User: A tryptophan ends the target chain, beside a patch of glutamates and aromatic rings. What does a 77-residue helical minibinder need at this site on bacterial dTDP-4-dehydrorhamnose 3,5-epimerase?

Target: MLDGLIITHLKQISHPKGNIFHAMKSSDVGYSGFGEAYFSEVYFGEVKGWKKHTKMVLNLVVPVGKIKFVVYDDRTESSTYGQFYQTELSADNYCRLTVPQGVWLAFQGTGELRNLLLNLASIPHDPNESEVKSLNDIKFEW

Starting binder: NEEDRARLKRLKKKLRDSRGVESEMQKRLRETRRAIREHGGGARGAALRARAKELEHILASMRRYLAFLERAEAALN

Reply: We can compare each candidate with the reference, meaning the best design so far. All structures and binding effects here are computed, and none has been tested experimentally.

User: Binder S18 rests against target F44. If we introduce S18->R, should we expect improvement?

Reply: No, expect a steep decline. No reliable binding pose emerges, perhaps because arginine is too bulky beside that ring.

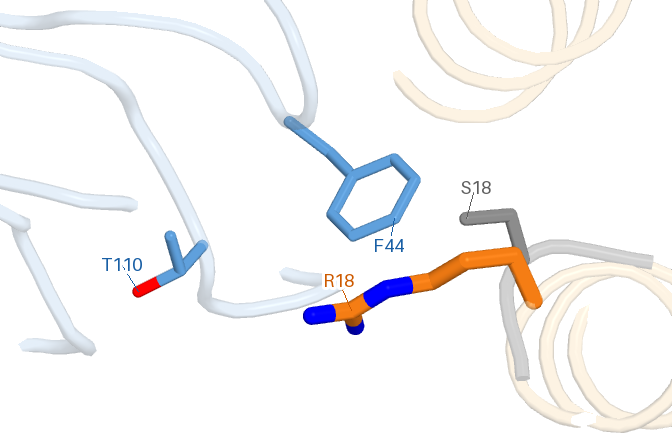
S18->R near target F44 and T110, with the old side chain gray, the new one orange and target residues blue. Dashes in these pictures mark polar contacts in a single prediction; the discussion ignores those that don't recur across predictions.

User: Binder M25 lies against target loop residues E112 and L113. Would you expect M25->N to help engagement?

Reply: Yes, it should help greatly, and this becomes the reference. Asparagine hydrogen-bonds to the E112 backbone, probably anchoring the loop more precisely than flexible methionine. Binder R28 also gains packing with target L113, and binder E54 a salt bridge with target R114.

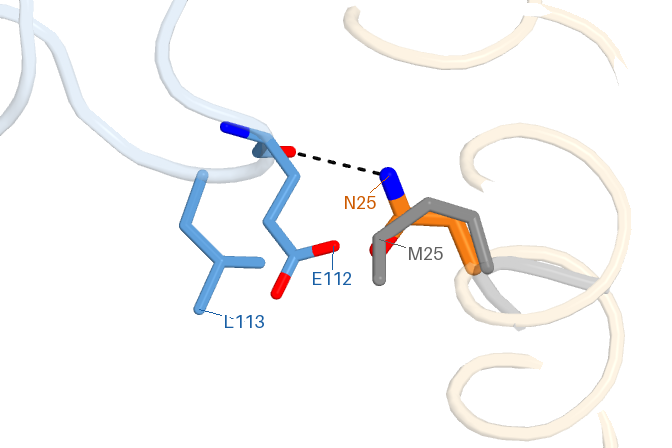
M25->N beside target E112 and L113.

User: Binder H57 leans on target Y43. Would dropping H57->A from the panel mean missing a better binder?

Reply: No, drop it; predicted binding falls sharply. Alanine still touches Y43, but a methyl group probably covers the ring less well than histidine.

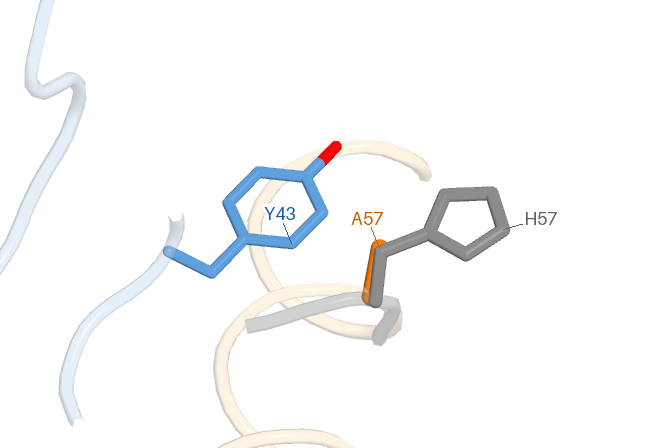
H57->A beside target Y43.

User: Binder V21 contacts target F44 and E112, I58 contacts target Y43 and L113, and R64 pairs with target E46. Before I order V21->S + I58->L + R64->H, does it hurt binding?

Reply: Yes, predicted binding suffers badly, with no dependable pose. Lost packing or lost charge could be responsible, but this candidate cannot separate them.

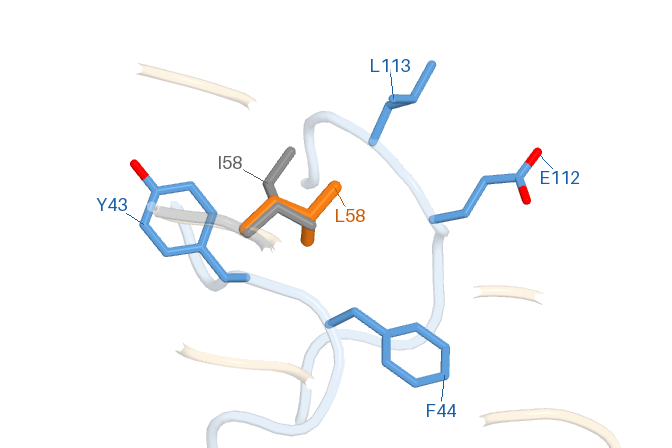
I58->L overlaid on the reference pose, near target Y43, F44 and L113.

User: Say what R64->E alone does, given that salt bridge to target E46.

Reply: It loosens the modelled interaction drastically, leaving no convincing pose. Reversing the charge likely turns attraction to E46 into repulsion.

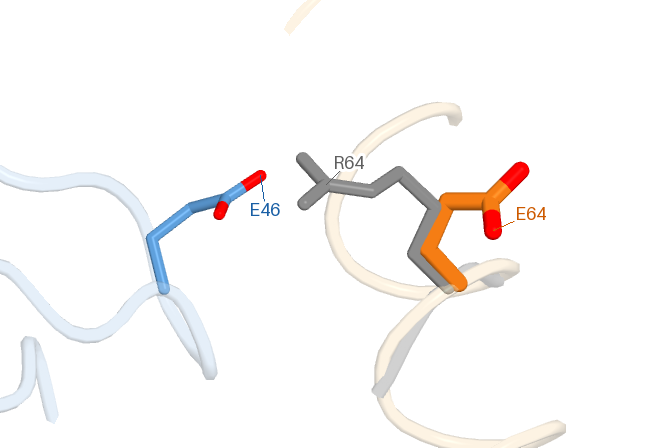
R64->E overlaid on the reference pose, near target E46.

User: Binder E54 pairs with target R114 and sits near target E41, L55 grazes target L113, and F68 meets the terminal tryptophan, W142. Should E54->D + L55->M + F68->M improve things?

Reply: No, expect a large decline. The shorter aspartate hardly reaches R114, and neither methionine holds a contact. Both the lost bridge and the lost ring packing may contribute.

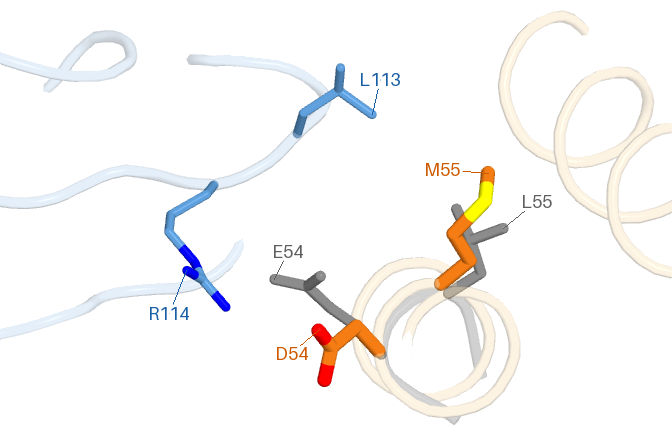
E54->D + L55->M near target L113 and R114.

User: Binder R7 brushes target E141, while R10 and K14 form salt bridges to it. K14 also hydrogen-bonds to the target backbone at E141 and W142. Would R7->K + R10->Y + K14->V help engagement?

Reply: No, it should hinder engagement severely. No trustworthy pose appears, plausibly because the target's acidic end loses two positive partners.

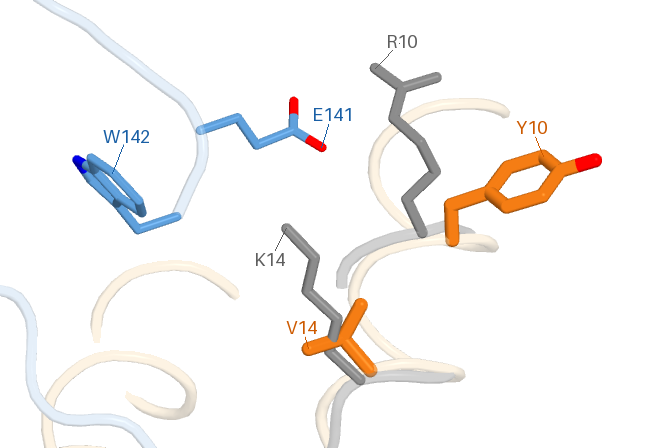
R10->Y + K14->V overlaid on the reference pose, near target E141 and W142.

User: Binder F68 sits against target W142. If I skip F68->R, am I missing a better binder?

Reply: No, it is predicted to bind about the same, so the reference stays. Arginine only skims target Q108 and W142, suggesting that the binder's ring is dispensable.

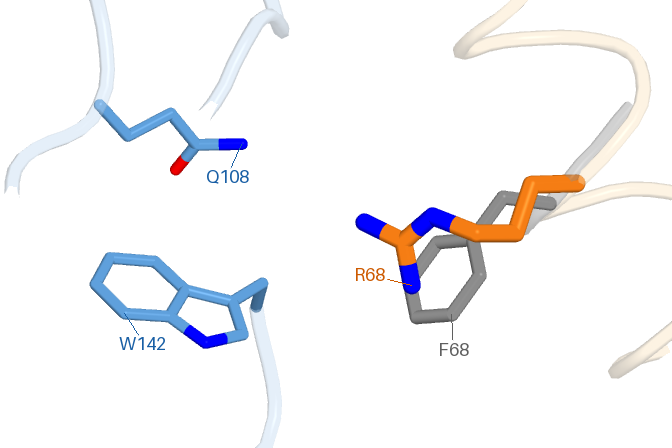
F68->R near target Q108 and W142.

User: Binder E24 has no stable target contact. Before I order E24->R, does it hurt?

Reply: No, it is predicted to help, and it joins the reference. Arginine forms a salt bridge with target E112, so the gain likely comes from complementing that acidic loop.

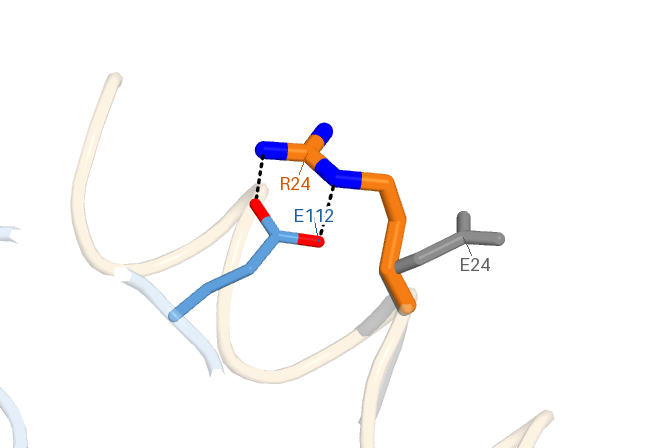
E24->R beside target E112.

User: Binder R10 pairs with target E141. Say what R10->Y does by itself.

Reply: It greatly loosens the predicted interaction. Tyrosine hydrogen-bonds to the target's W142 backbone and binder R7 picks up E141, but binder K14 loses its salt bridge and both backbone bonds. Disrupting that network apparently outweighs the gains.

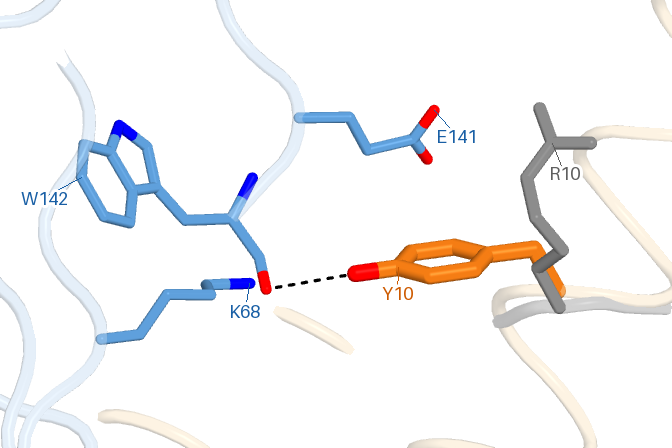
R10->Y near target K68, E141 and W142.

User: Binder N25 bonds to the target's E112 backbone, S61 touches target Y43 and hydrogen-bonds to target E46, and E70 has no lasting contact. Should we expect improvement from N25->V + S61->G + E70->K?

Reply: No, expect a marked decline. Valine and glycine make only glancing contacts, and lysine finds no target partner. Losing both hydrogen bonds is a plausible cause, and glycine may also destabilize the helix.

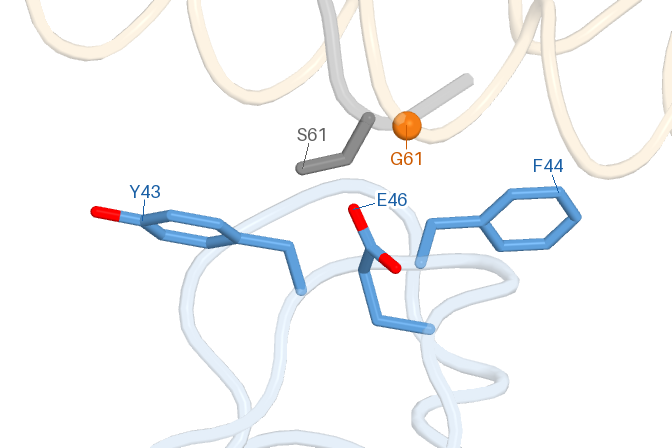
S61->G near target Y43, F44 and E46.

User: Binder R28 now forms a salt bridge with target E112 and lies along target L113. Would R28->S help engagement?

Reply: No, it should hinder it strongly. Serine seems too short for either contact, and the bridge from binder E54 to target R114 disappears too.

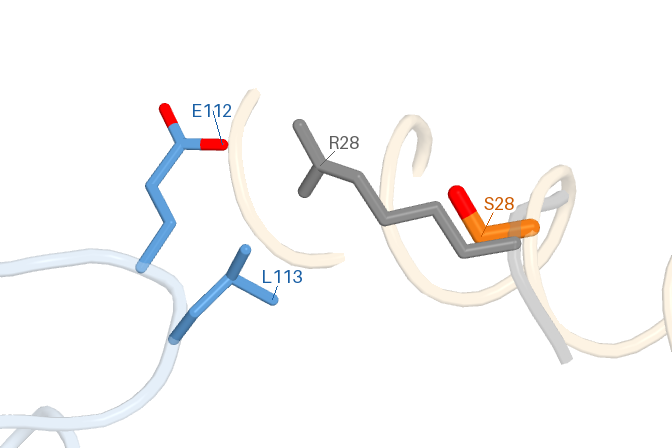
R28->S near target E112 and L113.

User: In this reference, binder F68 only grazes target W142. Would leaving out F68->R now cost me a better binder?

Reply: No, predicted binding is again about level, and the reference is unchanged. Arginine brushes target G45, Q108 and W142, probably too lightly to matter. Binder R7 gains a bridge to target E141 without evident benefit.

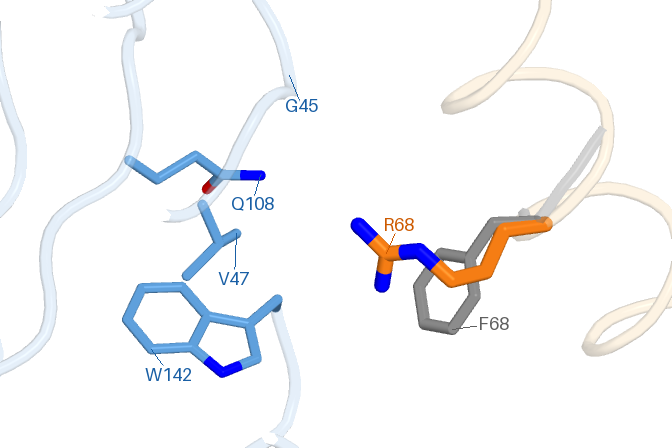
F68->R near target G45, V47, Q108 and W142.

User: Binder R24 and R64 pair with target E112 and E46 respectively, while F68 skims target W142. Before I order R24->M + R64->K + F68->A, does it hurt?

Reply: Yes, modelled binding suffers heavily. Methionine touches E112 without a charge, lysine keeps the E46 bridge, and alanine loses contact. The missing E112 bridge may matter, though no substitution is isolated.

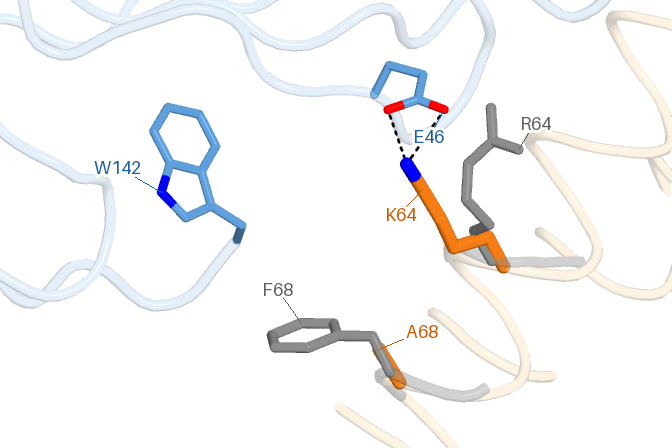
R64->K + F68->A near target E46 and W142.

User: Say what R28->Y does, replacing the arginine that engages target E112 and L113.

Reply: It loosens the predicted interaction, though less than serine does. Tyrosine keeps the L113 packing and hydrogen-bonds to E112, suggesting that reach and positive charge both count here.

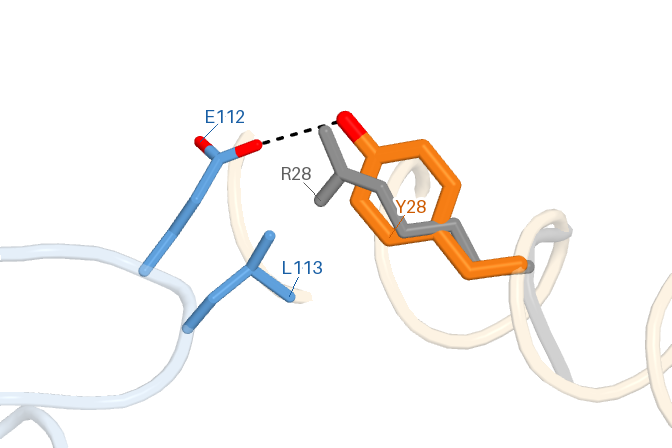
R28->Y beside target E112 and L113.

User: Binder M62 rests on target F44, L66 has no stable contact, and F68 grazes target W142. Should M62->A + L66->I + F68->R improve the binder?

Reply: Yes, improvement is expected, and all three carry forward. Alanine scarcely meets F44, isoleucine stays off the target, and arginine brushes target Q108 and W142. These contacts do not explain the gain. F68->R alone looks neutral, which points to the other substitutions or the combination.

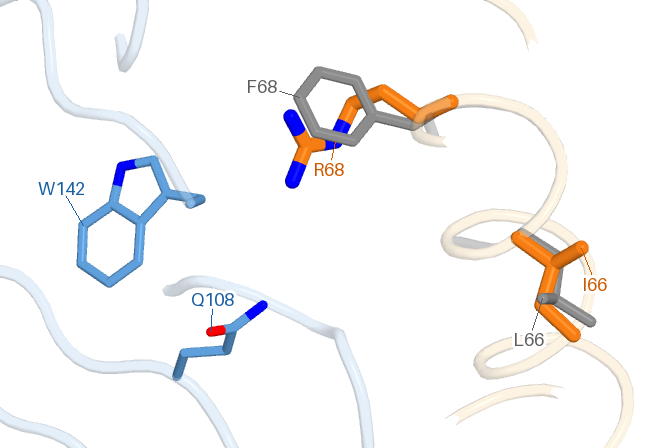
L66->I + F68->R with target Q108 and W142.

User: Binder R7 pairs with target E141, S61 hydrogen-bonds to target E46, and R68 skims target Q108 and W142. Would R7->L + S61->E + R68->V help engagement?

Reply: No, it should hinder engagement badly, and no reliable pose emerges. Glutamate may crowd and repel E46, while removing two arginines may weaken attraction to this acidic site.

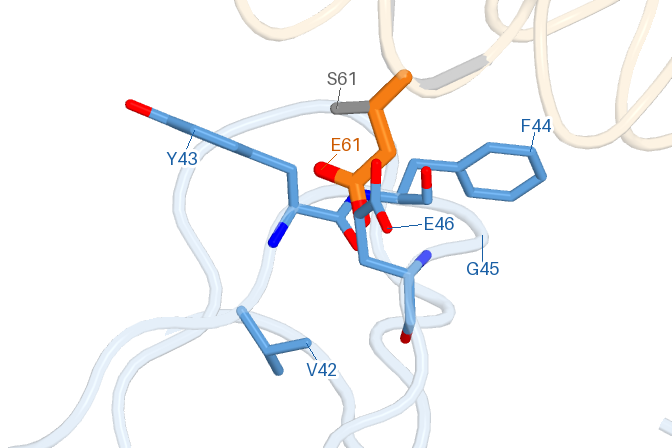
S61->E overlaid on the reference pose, near target Y43, F44 and E46.

User: Which design comes out best overall?

Reply: The one carrying E24->R + M25->N + M62->A + L66->I + F68->R. It is predicted to bind far better than the start, with a confidently modelled interface.

Final binder: NEEDRARLKRLKKKLRDSRGVESRNQKRLRETRRAIREHGGGARGAALRARAKELEHILASARRYIARLERAEAALN

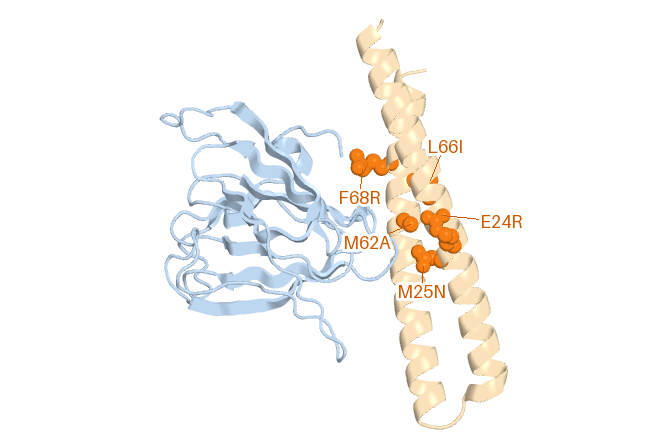
The final complex, with the target pale blue, the binder pale orange and side chains that differ from the start as orange spheres.

User: So what does this target want from a binder?

Reply: The predictions favor positive side chains facing its glutamates. Binder R10 and K14, joined by R7, meet target E141, with K14 also bonding to the terminal backbone. Binder R24 and R28 meet target E112, and binder R64 meets target E46. Small polar residues add hydrogen bonds, from binder N25 to the E112 backbone and from binder S61 to E46. Binder E54 supplies the opposite charge for target R114.

Among these polar contacts, the models favor close packing on the target's rings: binder H57 and I58 on Y43, and binder S18, V21 and Y65 on F44. Binder position 68 accepts either phenylalanine or arginine.

On the binder, the predictions argue against a bulky arginine at 18, alanine at 57, an acid at 64, and trading the arginines at 10 or 28 for neutral residues. They also hint at keeping K14, E54 and S61, though that evidence comes only from combined substitutions.